Biochemist: A helix-borne phenylalanine sits at the heart of this site on Enolase-phosphatase E1, from Saccharomycetales. Our binder is a nanobody, numbered sequentially rather than by an antibody scheme.

Target: MRAAVFDIEGTVCPISFVKDTLFPYALKKVHELVPGVKFPLTTDQEDPIVPYLRQFPDEYTASAEALLNHVDDLTARDVKAPYLKSLQGYLWKFGYECGEIKAPVYADALAAFRRLREQSIPIFIYSSGSVPAQKLLFSHCDSDPSDVTPMFEDYFDTVNAGPKTEQSSYRLIAEKVGVPAQSIMFFSDNPLEIQAARGANWQATLVVRPGNAPLPDEWSKDSSLVYNLDHLP

Starting binder: QLQLVESGGGLVQAGGSMRLSCAASGSISDSIMGWHRQAPGKQRELVAAIFGLLTYHDDSVKGRFTISRDNTKNTVYLQMNSLKVEDTAVYYCARRLFISGETFDYWGQGTQVTVSS

Co-folded model of the target and the binder:
């Protein structure tokens, strides 16, 4: 192993963090804040939330009630609207910075990162979350120190590397990392991502965490399967 | 170079009130502004923070302290009511700025608050 690449959700961080912490936090905050915003929204309003609210379609910005009903609807239906994601990012940034949100990175993952750094093995992150979102998460972990970003060499997302289920994404990452593909170990909870990485001639370890979706039967026999990161391959 | 200047500290009797001010030499509207405090022999701790309409107050001061801002004066306030002896500390104004994914912290020199029994 000459480089290690880690997925976030369900691998180094509980898969439930987004659903059970991040989304409820943003929903609570938007319901607390939006009633205090003056409607109609105008460009001369100074509050930093206003540019994010103005990204909503006009039909949902007629009143605080109309906007909040739309946020509730999108959240309940799990719709990934770009303007909602933008607003959530604004609210999460404050939550992280004031300590109301801490990323629950698994203790065995943090220990694995330290061991890899002691062995001078570079560590990379590959997530569907944007690079800024990844950095925000890892700078506010529920750990001491809370900022673990110094352990990581670089970050990949679907913009700079492509979709996580495509082999070509892993080939591009290997070129950027600059080591032979067979010297890269990928850690992920998603069998389709493991398959794509192996198709690009990477080594890949399937990680099983509490609360993750059950594996299909063919994957439960995978010889690289681990239930924690206490012992790296 | 951004400068932060705290004022309004001093001596106050327990149960009293005091307002701290933090004047910034530049715009604060794009930053998370905060008040931290450091009591003798303790680590510096976040007391309150503000970013637009978003506010945070530590549990030890909720209901007694209120952070606010005036962007036209580039000033952040900490209204402190029902003061206790354990609120005695040096209070620091802080600005947290994000540029291109990097975090920059700016600190004032601090103002002493002493609560007498």
């Amino acid at each position: 192993m000459r480089a290690a690449v880690f997925d976030i959700e369900g691998t180094v961080c509980p898969i439930s963090f987004v659903k059970d912490t991040l989304f409820p936090y943003a929903l609570k905050k938007v319901h607390e804040l939006v009633p205090g915003v003056k409607f109609p929204l105008t460009t001369d309003q100074e509050d930093p939330i206003v540019p994010y609210l103005r990204q909503f379609p006009d039909e949902y910005t007629a009143s605080a009630e109309a906007l909040l009903n739309h946020v509730d609807d999108l959240t309940a239906r799990d719709v990934k609207a770009p303007y909602l994601k933008s607003l959530q990012g604004y609210l999460w940034k404050f939550g992280y910075e004031c300590g109301e949100i801490k990323a629950p990175v698994y203790a065995d993952a943090l220990a694995a990162f330290r061991r890899l750094r002691e062995q001078s093995i570079p560590i990379f992150i590959y997530s569907s979350g944007s690079v800024p979102a990844q950095k925000l998460l890892f700078s506010h972990c529920d750990s001491d120190p809370s900022d673990v970003t110094p352990m990581f060499e670089d970050y990949f997302d679907t913009v700079n590397a492509g979709p996580k289920t495509e082999q070509s994404s892993y080939r591009l990452i290997a070129e950027k990392v600059g080591v032979p593909a067979q010297s890269i170990m990928f850690f992920s909870d998603n069998p389709l991502e493991i398959q794509a990485a192996r198709g690009a001639n990477w080594q890949a370890t399937l990680v099983v965490r509490p609360g993750n979706a059950p594996l299909p039967d063919e994957w439960s026999k995978d010889s690289s399967l681990v239930y924690n990161l206490d012992h790296l391959p | 170079q951004l400068q932060l200047v705290e004022s309004g500290g001093g001596l106050v009797q327990a149960g009293g009130s005091m307002r701290l001010s933090c004047a910034a030499s530049g715009s604060i509207s794009d930053s998370i502004m905060g008040w931290h405090r450091q009591a003798p022999g303790k680590q510096r701790e976040l007391v309150a923070a503000i970013f637009g309409l978003l506010t945070y107050h530590d549990d030890s001061v909720k209901g007694r302290f209120t952070i606010s801002r005036d962007n036209t004066k580039n000033t952040v306030y900490l209204q402190m009511n029902s003061l206790k002896v354990e609120d005695t500390a040096v209070y620091y104004c802080a600005r947290r700025l994000f540029i291109s994914g990097e975090t920059f912290d700016y600190w004032g020199q601090g103002t002493q608050v002493t609560v007498s029994s």

Structural biologist: That is target Phe94, and binder residues Ile32, Ala49, Phe51, Leu54 and Tyr56 gather around it. All structures and binding outcomes here are computed predictions, not assay measurements.

Biochemist: Binder Tyr56, in CDR2, lies against target Phe94, Cys98 and Glu100. How would Y56R fare against the starting design?

Structural biologist: Likely worse. Arginine gets no reliable placement, so I can only infer that the ring's packing matters more than a positive charge near Glu100.

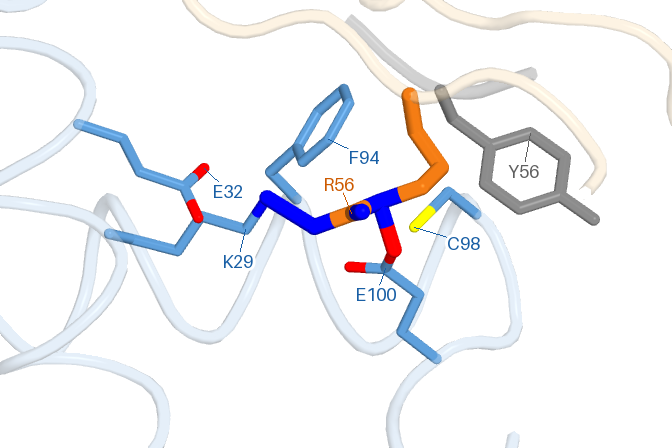
Y56R near target Phe94, Cys98 and Glu100, with the old side chain gray, the new one orange and target residues blue. Only one of the repeated predictions is pictured each time, with dashes for its possible hydrogen bonds; the text goes by what most predictions agree on, which may be fewer bonds.

Biochemist: Binder Leu54, in CDR2, nestles among target Lys29, Leu33, Tyr90, Leu91 and Phe94. Should L54I be avoided?

Structural biologist: Yes, predicted binding drops, and the pose is uncertain. Branching closer to the backbone may fit this largely hydrophobic pocket poorly.

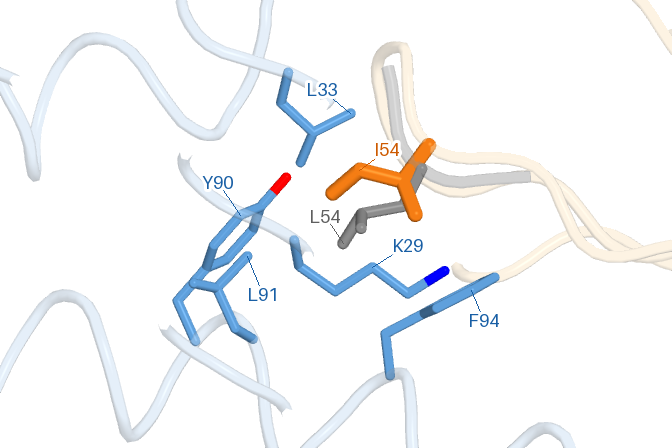
L54I laid onto the earlier pose, among target Lys29, Leu33, Tyr90, Leu91 and Phe94.

Biochemist: Y56Q replaces the binder ring beside target Phe94 and Cys98. Would dropping it mean missing a better binder?

Structural biologist: No, binding is expected to decline. Its contacts are unclear, but glutamine, like arginine, lacks the aromatic face this patch seems to prefer.

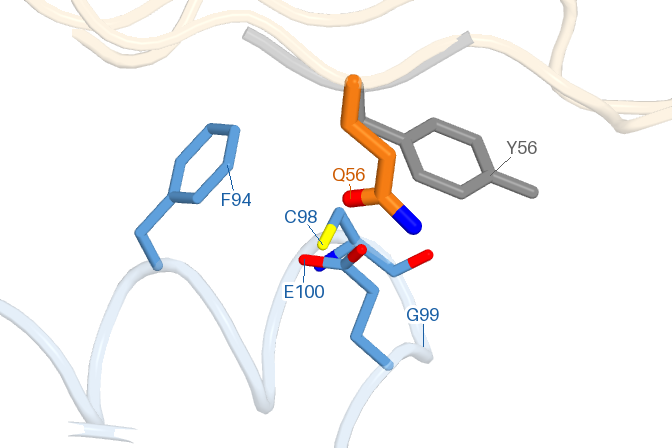
Y56Q laid onto the earlier pose, beside target Phe94, Cys98 and Glu100.

Biochemist: Binder Leu53, in CDR2, touches target Gly36 and Asp47, with a backbone hydrogen bond to the latter. After L53N, how well does it bind?

Structural biologist: Probably less well. No dependable pose emerges; a polar amide may give up useful nonpolar packing.

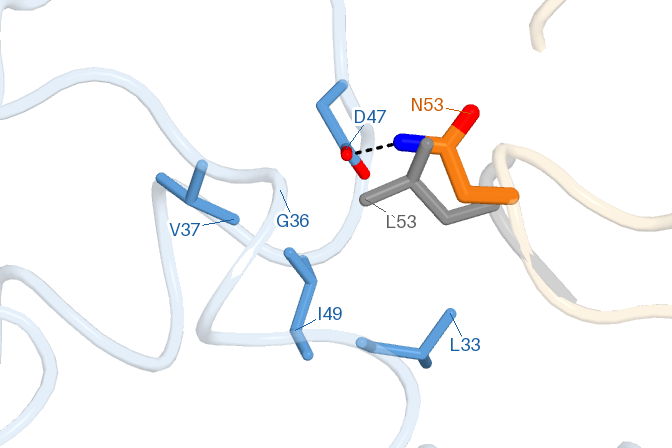
L53N near target Leu33, Gly36 and Asp47.

Biochemist: Were the binder to carry L53F at that same contact with target Gly36 and Asp47, how would it fare?

Structural biologist: Likely worse than the running best, again with uncertain geometry. Taken with asparagine, this suggests leucine's shape matters as well as its hydrophobicity.

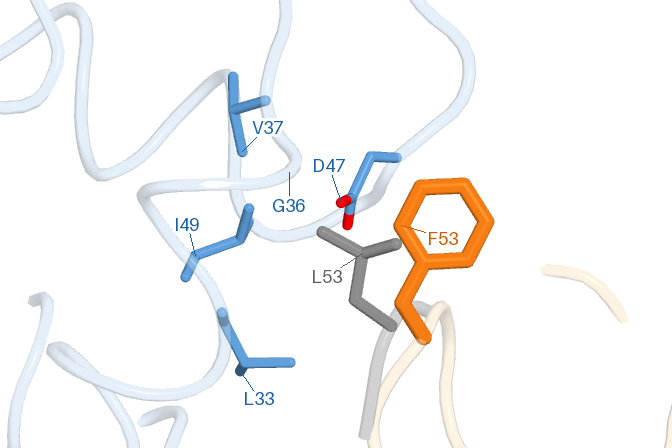
L53F near target Leu33, Gly36 and Asp47.

Biochemist: Binder Arg96, in CDR3, rests against target Glu97 and forms a salt bridge with it. Should R96Y be avoided?

Structural biologist: Yes, modelled binding falls. Tyrosine cannot be placed with confidence, and presumably partners a carboxylate less well than arginine does.

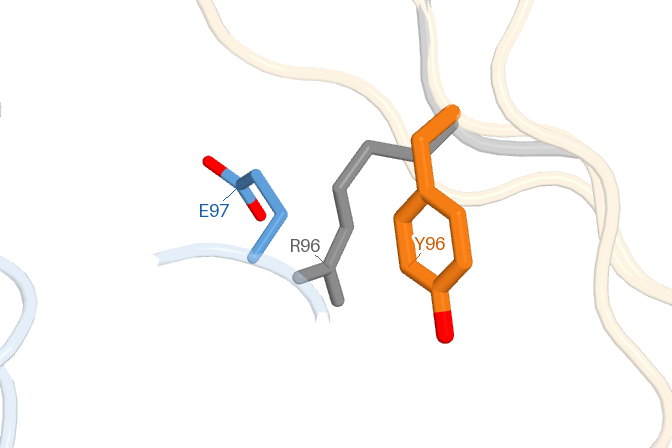
R96Y laid onto the earlier pose, beside target Glu97.

Biochemist: Binder Gly52, in CDR2, just grazes target Asp47 and Pro48. If I skip G52F, do I miss a better binder?

Structural biologist: No, predicted binding declines. The pose is unsettled; there may be no room for a ring against that target loop.

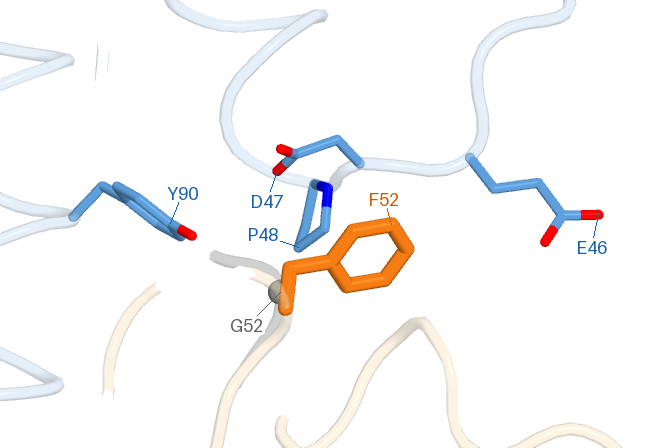
G52F near target Asp47, Pro48 and Tyr90.

Biochemist: Binder Ile32, in CDR1, leans on target Phe94 and Glu97. How is binding after I32V?

Structural biologist: Probably weaker. Valine's contacts are uncertain, but losing one carbon could loosen the packing around Phe94.

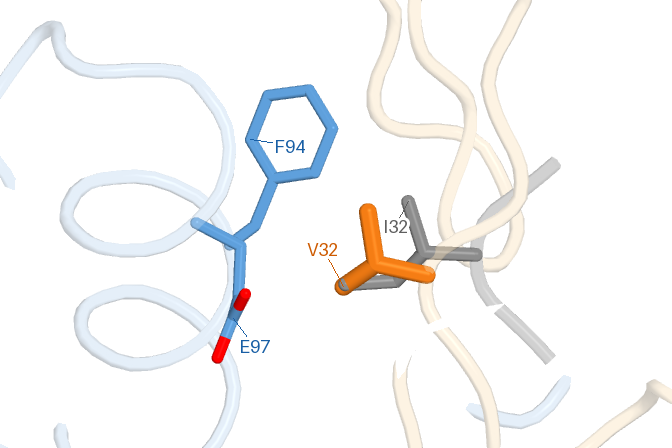
I32V beside target Phe94 and Glu97.

Biochemist: Binder Ala49, in CDR2, also meets target Phe94. How would A49Y compare with the running best?

Structural biologist: Likely worse, with no trustworthy pose. Tyrosine may crowd a spot that accommodates a methyl group. We still hold the starting design.

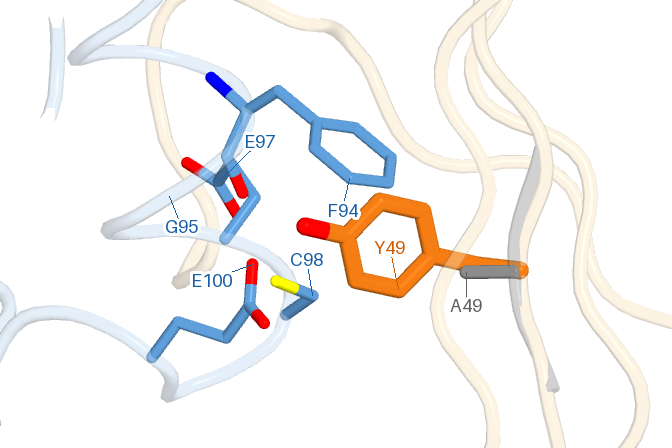
A49Y laid onto the earlier pose, near target Phe94, Gly95 and Cys98.

Biochemist: Binder His57, in CDR2, has no consistent contact with the target. Should H57Y be avoided?

Structural biologist: No, it boosts predicted binding and becomes the running best. Tyr57 makes no lasting contact either. Elsewhere, binder Arg96 gains a hydrogen bond to the backbone of target Glu97, while binder Asn71 loses one to target Glu46. The benefit may be indirect, perhaps through the conformation of CDR2.

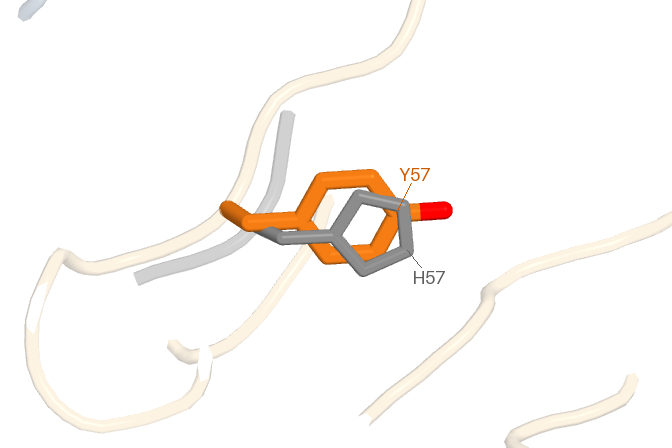
H57Y, with no target residue close enough to draw.

Biochemist: Binder Gly101, in CDR3, also lacks a stable target contact. Would leaving out G101P cost us a better binder?

Structural biologist: No, it is expected to bind about the same. Proline brushes target Lys93, apparently to little effect, so Gly101 stays.

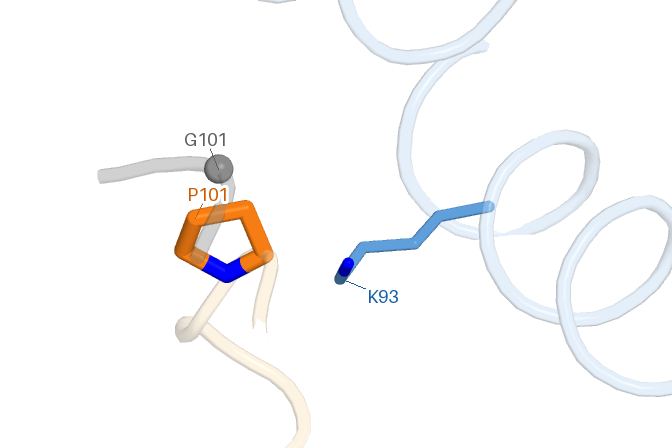
G101P near target Lys93, with the old binder laid onto the new pose.

Biochemist: Binder Thr103, in CDR3, has no regular partner on the target. After T103G, how well does it bind?

Structural biologist: Probably better, so this replacement joins H57Y in the running best. Glycine has no regular partner either, and the contacts don't explain the gain.

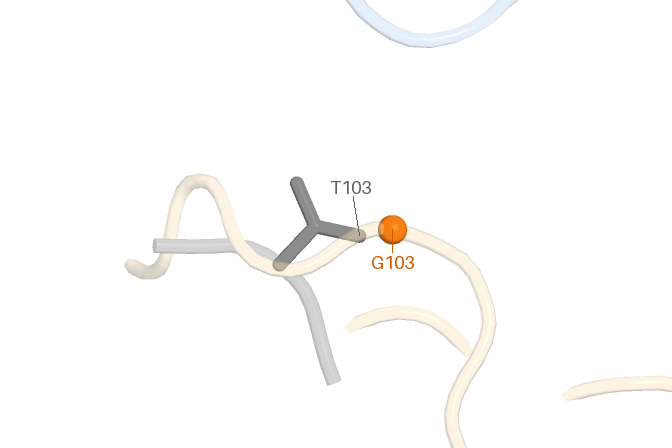
T103G, with the old binder laid onto the new pose and no target residue close enough to draw.

Biochemist: Binder Ile99, in CDR3, only skims target Lys93. How would a binder carrying I99G fare?

Structural biologist: Likely better, and it is carried forward. Gly99 makes a backbone hydrogen bond to target Glu97, though binder Arg96 loses its salt bridge there and binder Phe98 loses a backbone hydrogen bond to target Lys93. Glycine may let the loop settle into a more favorable shape.

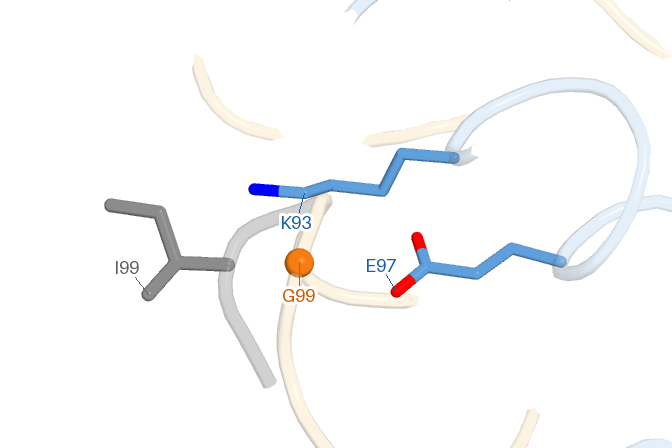
I99G beside target Lys93 and Glu97.

Biochemist: This round returns to binder Gly52, in light contact with target Asp47 and Pro48. Should G52D be avoided?

Structural biologist: Yes, predicted binding drops sharply. Without a reliable pose, crowding and repulsion from Asp47 are both only possibilities.

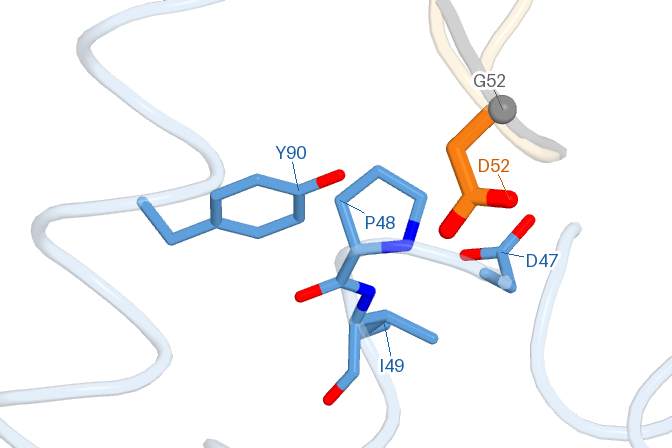
G52D laid onto the earlier pose, near target Asp47, Pro48 and Tyr90.

Biochemist: G52N puts a neutral amide beside the same target pair. Would dropping it mean missing a better binder?

Structural biologist: No, it is predicted to bind far worse, and its placement is doubtful too. Charge alone therefore seems insufficient as an explanation. Phenylalanine, aspartate and asparagine all lose, suggesting a need for glycine's small size or backbone freedom.

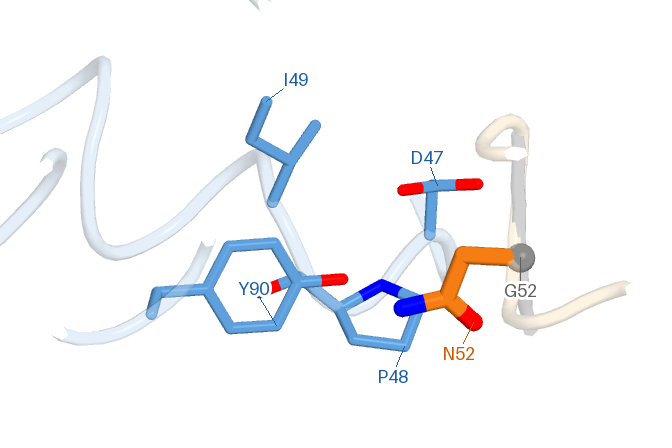
G52N laid onto the earlier pose, near target Asp47, Pro48 and Tyr90.

Biochemist: Which variant ranks highest overall?

Structural biologist: H57Y/I99G/T103G, predicted to bind far better than the start, with a confidently modelled interface.

Its sequence: QLQLVESGGGLVQAGGSMRLSCAASGSISDSIMGWHRQAPGKQRELVAAIFGLLTYYDDSVKGRFTISRDNTKNTVYLQMNSLKVEDTAVYYCARRLFGSGEGFDYWGQGTQVTVSS

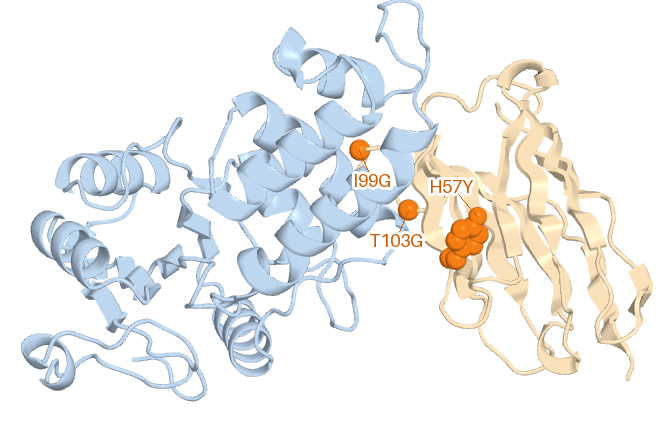
The whole final complex, target pale blue and binder pale orange, with the side chains that differ from the start as orange spheres.

Biochemist: So what does this target want from a binder?

Structural biologist: The predictions favor a close hydrophobic fit around target Phe94, supplied by binder Ile32, Phe51, Leu54, Tyr56 and Phe98, with binder Leu46 against target Cys98. They prefer isoleucine at binder position 32, leucine at 53 and 54, and the aromatic ring at 56 over the alternatives tried.

Polar contacts surround that core. Binder Arg96 and Gly99 hydrogen-bond to target Glu97. Binder Leu53 and Thr55 make backbone hydrogen bonds to target Asp47 and Lys29, respectively, and binder Arg69 forms a salt bridge with Asp47.

The predictions also favor tyrosine at binder position 57 and glycine at 99 and 103, though only 99 steadily touches the target. They argue against giving position 52 a side chain, putting a bulky ring at 49 or 53, trading Arg96 for tyrosine, or trimming and reshaping the side chains around target Phe94.